The target is the IrrE N-terminal-like domain-containing protein.

Target sequence: MFDEMITKQEELIKKFKTRDPFKLCEHLKIHIFFENLGNTYGYFNTFKQAKMIHINRNILEHEQKFTCAHELKHALFDSNINTPFLSENTLISVDKIEMQANYFATRLLIEDVKKFDTHQKLLQYYGIPLEMERFIKHLRY

Starting nanobody, numbered sequentially along the chain: QLQLVESGGGLVQAGGSMRLSCAASRNIRTYLMGWHRQAPGKQRELVAKIGGFSSEYADSVKGRFTISRDNTKNTVYLQMNSLKVEDTAVYYCAAYDGASDEYYWGQGTQVTVSS

Computed backbone of the complex, before any changes:
Amino acid sequence: MFDEMITKQEELIKKFKTRDPFKLCEHLKIHIFFENLGNTYGYFNTFKQAKMIHINRNILEHEQKFTCAHELKHALFDSNINTPFLSENTLISVDKIEMQANYFATRLLIEDVKKFDTHQKLLQYYGIPLEMERFIKHLRY
Amino acid sequence: QLQLVESGGGLVQAGGSMRLSCAASRNIRTYLMGWHRQAPGKQRELVAKIGGFSSEYADSVKGRFTISRDNTKNTVYLQMNSLKVEDTAVYYCAAYDGASDEYYWGQGTQVTVSS
Repeated sequence: MFDEMITKQEELIKKFKTRDPFKLCEHLKIHIFFENLGNTYGYFNTFKQAKMIHINRNILEHEQKFTCAHELKHALFDSNINTPFLSENTLISVDKIEMQANYFATRLLIEDVKKFDTHQKLLQYYGIPLEMERFIKHLRY
Repeated sequence: QLQLVESGGGLVQAGGSMRLSCAASRNIRTYLMGWHRQAPGKQRELVAKIGGFSSEYADSVKGRFTISRDNTKNTVYLQMNSLKVEDTAVYYCAAYDGASDEYYWGQGTQVTVSS
């Protein structure tokens, strides 16, 4: 589960030479839409086999980047099931599929864990929600 | 239309603290909310903005100011600590809508920091 997800992520980074989820979506022909989503940060859906990621235009740019990375995991692994909207409640979710998407996004966006003397500084630098601290110790390896 | 009303300004001694409030007439989660300020003879500048799970600050206020929100009250706050005379300005609440590329502004509240 995590092994397949991490293996795929590393393959994409190596193949396209980027960790930027927007550039990865471009290479993977996943469509990005920015729109007013109210309290929702973003969501993933398919329509006539086109993969689409919808991102709230009224959040901060690094929040849009995290949202894109989270929804990219759903686009890669969960395209045949209904996934919830990314919102404040989803960031703390213990649901397996949402935890995997949060872990995927966190791992994708962090380039260098050892550069920072606290987890909070690391997360703030990469624009990642503080709730993702629980995943950081798994990134050492 | 969205209306924003600031409150909480006034006179404070340097080193002191003050909390500004911005009451919105509609749900603030549909806008990118922030605080700007304008000192006499200067251009309006960004102070802070708040997104879904994070905030951004001007370098001059980092570590001293905190932006927050209460969605149940449609209110945004600016907690200002360790105030300096240079923080003296009219403070404006702002709401940005990316769909229309429009800003909505409050009337402003005066903050005066005395030495």

Nothing here is measured; every structure and outcome is a computed prediction.

The G51N+E56F mutant is built from the starting design, the first incumbent, and is predicted to be by far the weaker binder. In the binder's CDR2, G51 grazes target L60 and E63, while E56 rests against target L60 and H62. The mutant cannot be placed reliably on the target. Larger side chains may crowd this patch, but the two edits cannot be separated.

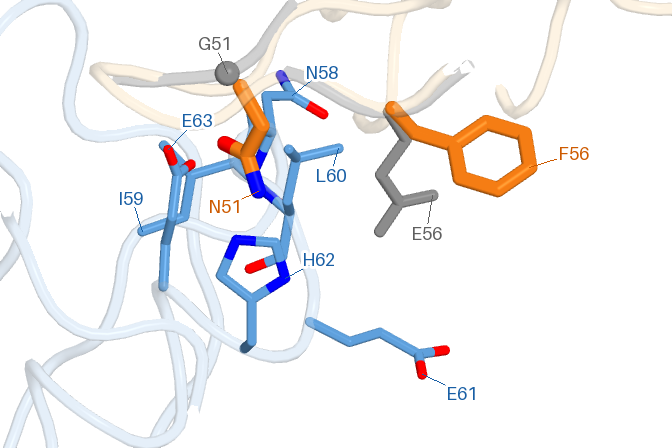
G51N+E56F near target L60, H62 and E63, with old side chains gray, new ones orange and target residues blue. These views use one predicted model apiece and draw its polar contacts as dashes; the description keeps to bonds found in a majority of the models.

Against the incumbent, G51M+G98Q is expected to lose heavily on binding. Both edits replace glycines: G51 lies beside target L60 and E63, and the backbone of G98 in CDR3 hydrogen-bonds to target N58. No dependable pose emerges, so one or both sites may need glycine's small size or backbone freedom.

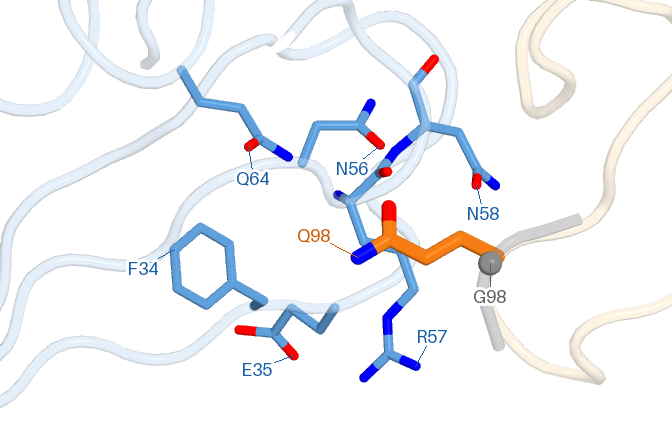
G98Q near target E35, R57 and N58.

The S54Y+E56W+A99Q mutant is predicted to bind less strongly. Binder S54 hydrogen-bonds to target H62 and E63, E56 lies against target L60 and H62, and A99 just reaches target R57. The new contacts are uncertain, though two bulky rings may fit poorly at the start of this target helix.

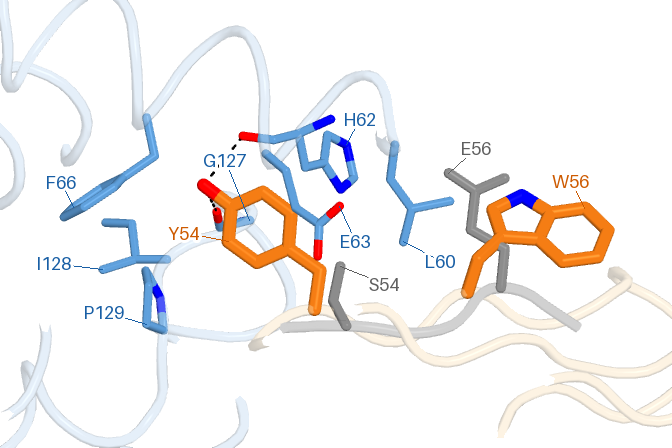
S54Y+E56W near target L60, H62 and E63.

With F53K, the modelled complex seems far more loosely bound. The ring of binder F53, in CDR2, nestles among target Y41, E63, F66, L91 and P129, and its backbone hydrogen-bonds to E63. The mutant finds no clear placement, plausibly because a flexible, charged lysine is ill suited to a largely hydrophobic pocket.

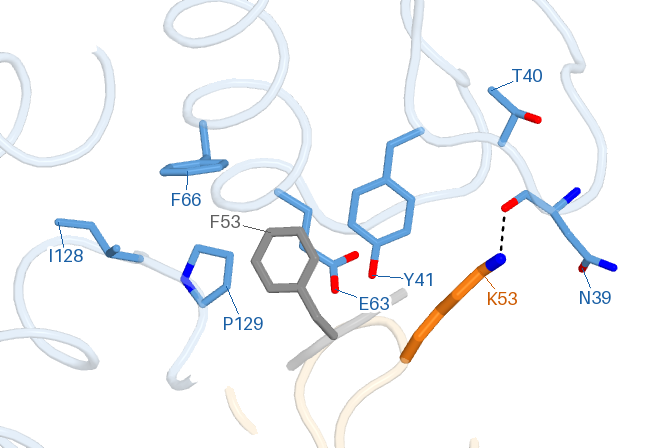
F53K near target Y41, E63, F66 and P129.

Built from the same incumbent, F53K+G98Y is computed to be much the weaker binder. It again removes the pocket-filling ring, and adds a large side chain where the binder backbone meets target N58. Its pose is unresolved. Since F53K alone causes a large loss, the result says little about G98Y.

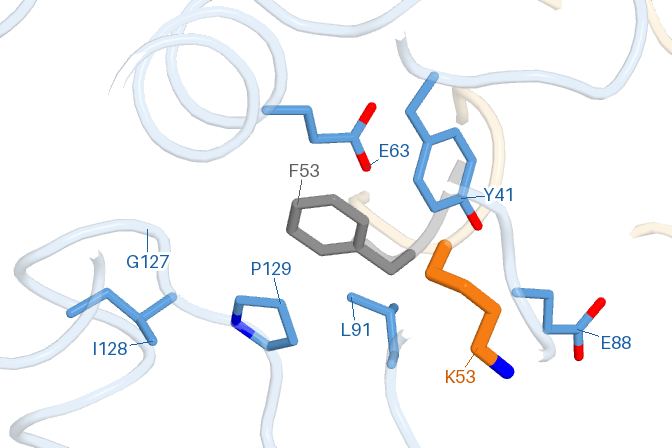
F53K near target Y41, E63, L91 and P129.

Against the incumbent, F53W wins on predicted binding and is carried forward. Tryptophan keeps the phenylalanine's packing partners and backbone bond to target E63, and adds a hydrogen bond to the backbone of target G127. The indole NH, a donor that phenylalanine lacks, probably explains the gain, which comes despite binder D97 losing its bond to target N58.

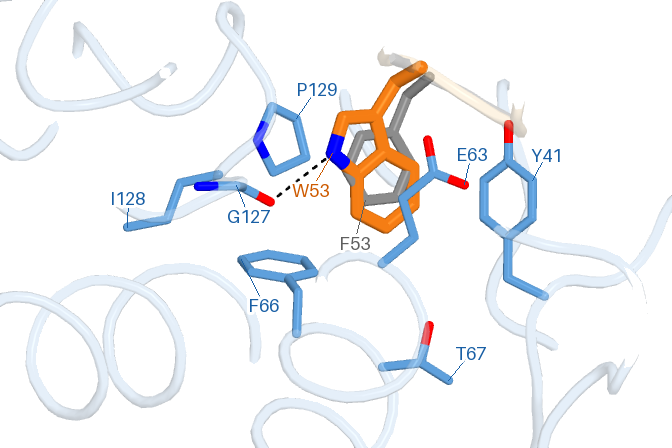
F53W near target Y41, F66, G127 and P129.

The G52K+S54T mutant is expected to bind far less strongly. On either side of binder W53, the backbones of G52 and S54 hydrogen-bond to target E63, and the serine side chain bonds to target H62 and E63. Added bulk may disturb this arrangement, but there is no trustworthy pose to show how.

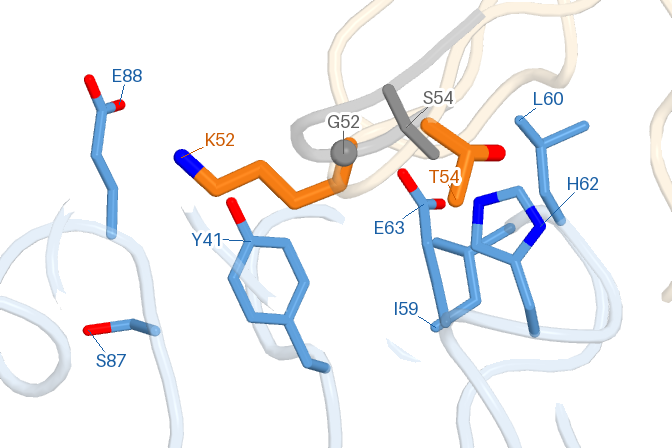
G52K+S54T near target Y41, I59, H62 and E63.

With T30R+S100T+Y103E, the predicted complex seems more loosely bound. In CDR1, T30 makes a backbone hydrogen bond to target N58, whereas R30 only brushes that residue. Binder positions 100 and 103 have no lasting target contact before or after. Binder D97 gains a bond to target N36, evidently too little to compensate.

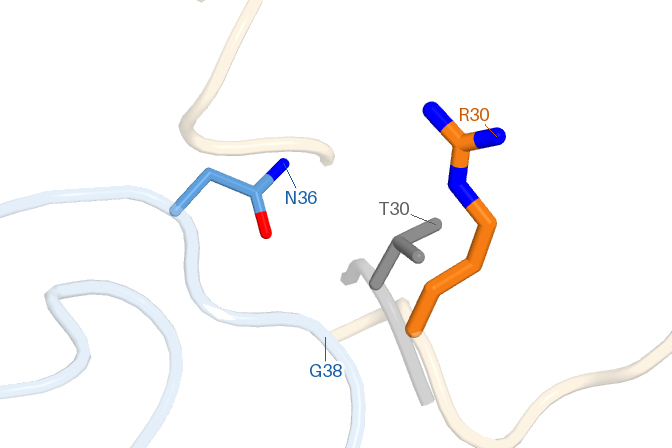
T30R near target N36 and G38.

The T30N+W53F mutant, built from the incumbent, is modelled as the weaker binder. Binder N30 keeps the backbone bond to target N58, while F53 retains the pocket contacts but loses the bond to target G127. That agrees with the earlier gain from tryptophan, although T30N may also contribute.

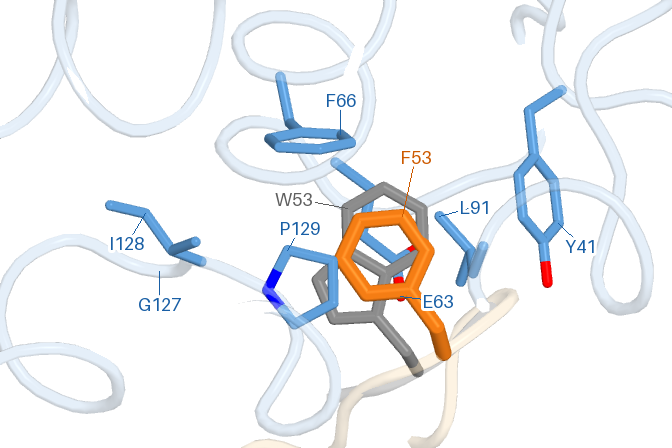
W53F near target Y41, F66, G127 and P129.

Against the incumbent, G52K alone is predicted to lose by a wide margin. The glycine's backbone bonds to target E63, and the lysine mutant has no reliable pose. In this background the loop seems unable to accommodate the long side chain, which would suffice to explain the G52K+S54T loss.

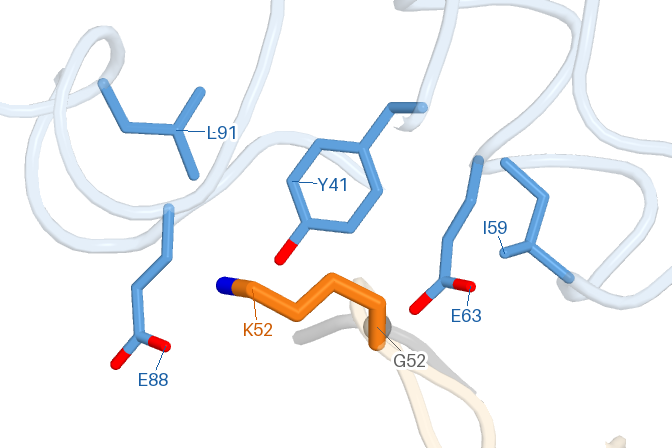
G52K near target Y41, I59 and E63.

The Y103E mutant is computed to bind less strongly. Neither tyrosine nor glutamate at this CDR3 position touches the target consistently, so the contacts do not explain the loss. It does show that the earlier T30R+S100T+Y103E result cannot be pinned on T30R.

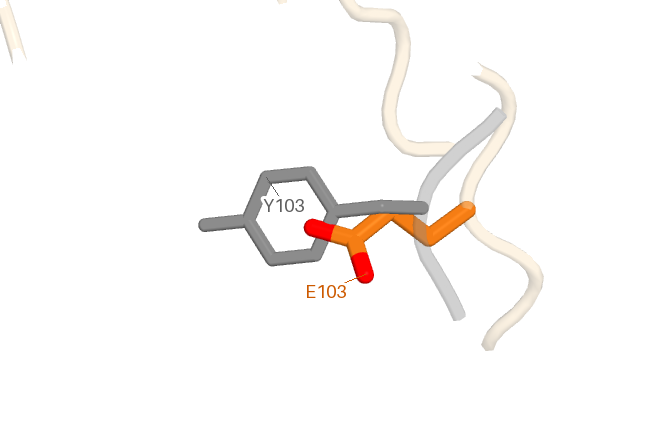
Y103E, with no target residue close enough to draw.

With E56Y+G98Y, the modelled complex seems much more loosely bound. Tyrosines replace both binder E56, which leans on target L60, and G98, whose backbone bonds to target N58. The resulting geometry is uncertain. Bulkier residues at these sites again accompany a loss, though neither edit is isolated.

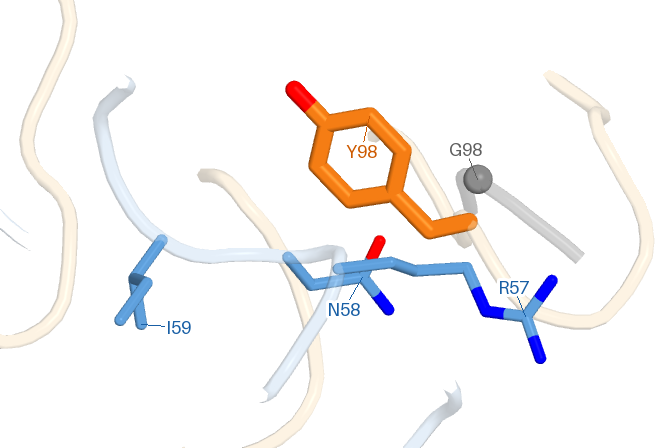
G98Y near target R57, N58 and I59.

Built from the incumbent, K49M+D97H+A99D is predicted to be a far weaker binder. Binder K49 sits against target L60, while D97 and A99 skim target N58 and R57, respectively. An aspartate near that arginine could in principle form a salt bridge, but the mutant has no settled pose, and the cause of the loss remains open.

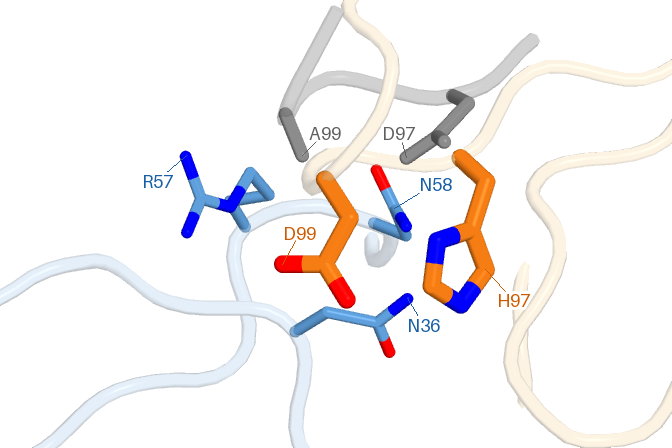
D97H+A99D near target N36, R57 and N58.

Against the incumbent, R29S+G52K+D97G wins on predicted binding, and all three edits are kept. Binder S29 preserves the hydrogen bond to target N39 without the arginine's packing. K52 retains the backbone bond to target E63 and now lies against target Y41 and I59, surfaces that suit its aliphatic stem. G97, like the aspartate, makes only glancing contact with target N58.

Nearby contacts shift as well. Binder T30 and G98 give up their backbone bonds to target N58, T30 settles against target G38 and N39, and binder Y96 meets target N58. Because G52K alone is strongly unfavorable, the smaller residues at 29, 97 or both may let the loops reseat and admit the lysine.

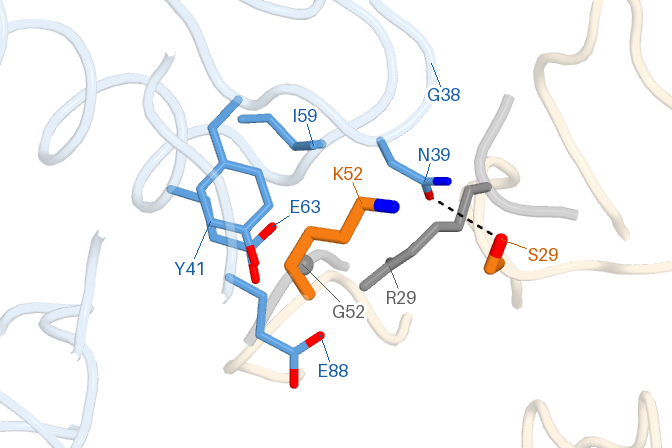
R29S+G52K near target N39, Y41, I59 and E63.

The L32I+S54T mutant is expected to bind more strongly and becomes the incumbent. In CDR1, L32 contacts target L60, whereas I32 also reaches target N58 and I59. Binder T54 keeps the serine's side-chain and backbone bonds to target E63 and adds packing against E63 and G127. Elsewhere, binder K52 gains packing with target E63 and A99 a backbone bond to target N36, while E56 and Y96 leave target L60 and N58, respectively. The beta-branched side chains may fill small gaps, but neither edit can be credited alone.

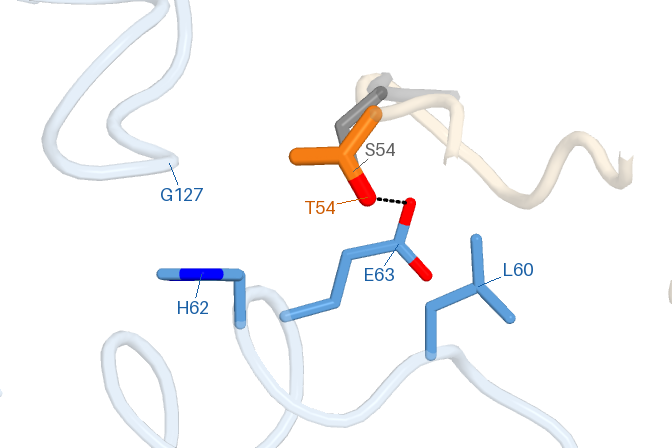
S54T near target H62, E63 and G127.

With T30L, the computed complex seems far more loosely bound. Binder T30 fits against the target loop at G38 and N39, and the mutant cannot be positioned with confidence. Leucine is longer and lacks a hydroxyl, which may be a poor match for this close, polar contact.

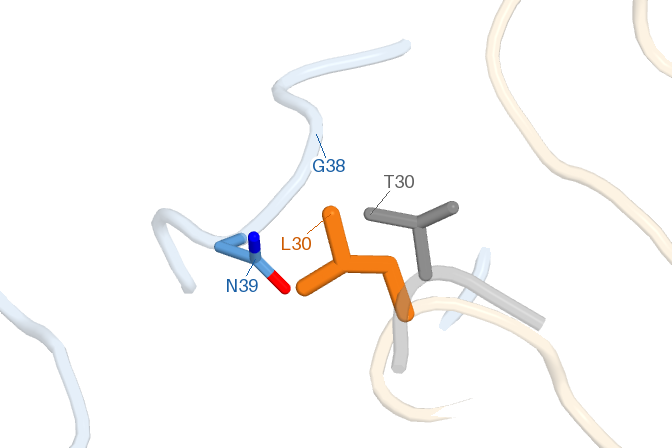
T30L near target G38 and N39.

The W53H mutant, built from the incumbent, is predicted to be much the weaker binder. W53 fills the space among target Y41, E63, F66 and P129 and bonds to the backbone of target G127. Histidine yields no convincing pose. It too can donate a hydrogen bond, but its ring is probably too small and polar for the pocket.

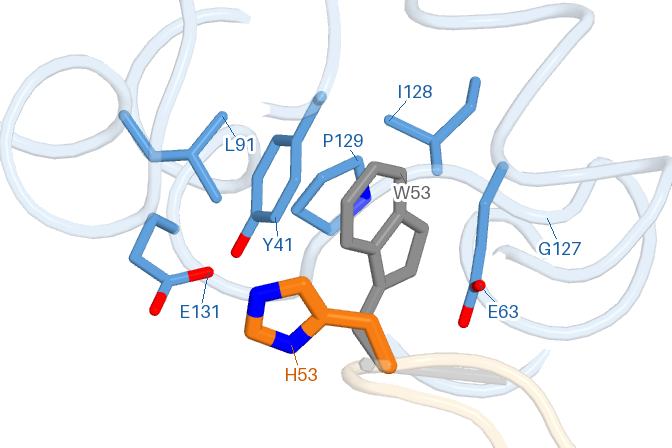
W53H near target Y41, E63, G127 and P129.

Against the incumbent, W53Y loses heavily on predicted binding. Tyrosine still contacts target Y41, E63 and P129 and keeps the backbone bond to E63, but loses the packing with target F66 and the bond to G127. Binder D101 also loses its bond to target N36. A polar aromatic is apparently not enough; the indole's shape and donor position seem to matter.

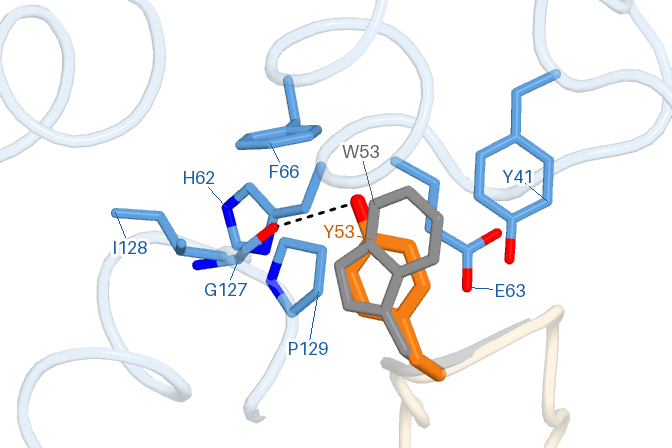
W53Y near target Y41, F66, G127 and P129.

The best design overall carries R29S+L32I+G52K+F53W+S54T+D97G. It is predicted to bind far better than the starting nanobody, and its interface is modelled with confidence.

Final sequence: QLQLVESGGGLVQAGGSMRLSCAASRNISTYIMGWHRQAPGKQRELVAKIGKWTSEYADSVKGRFTISRDNTKNTVYLQMNSLKVEDTAVYYCAAYGGASDEYYWGQGTQVTVSS

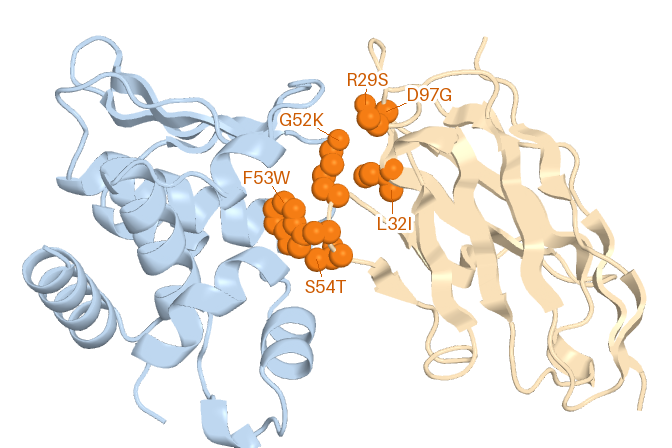
The whole final complex, with the target pale blue, the binder pale orange and side chains that differ from the start as orange spheres.

The predictions favor a binder anchored by CDR2. Tryptophan at 53 fills the pocket lined by target Y41, F66 and P129 and bonds to target G127, while the backbone of binder residues 52 to 54 and a small hydroxyl side chain at 54 hold target E63. Lysine at 52 is favored only in the company of R29S+D97G. Small polar residues at binder 29 and 30 suit the target's G38–N39 loop, and binder I32 and K49 supply aliphatic surface around target L60. In CDR3, the G98 and A99 backbones bond to target N36, and D101 bonds to target N36 and N58 and forms a salt bridge with target R57.

The predictions disfavor every tested alternative to tryptophan at binder position 53, as well as leucine at 30 and glutamate at 103. Larger residues at 51 and 98 and aromatics at 56 also look best avoided, though that evidence comes only from combined edits.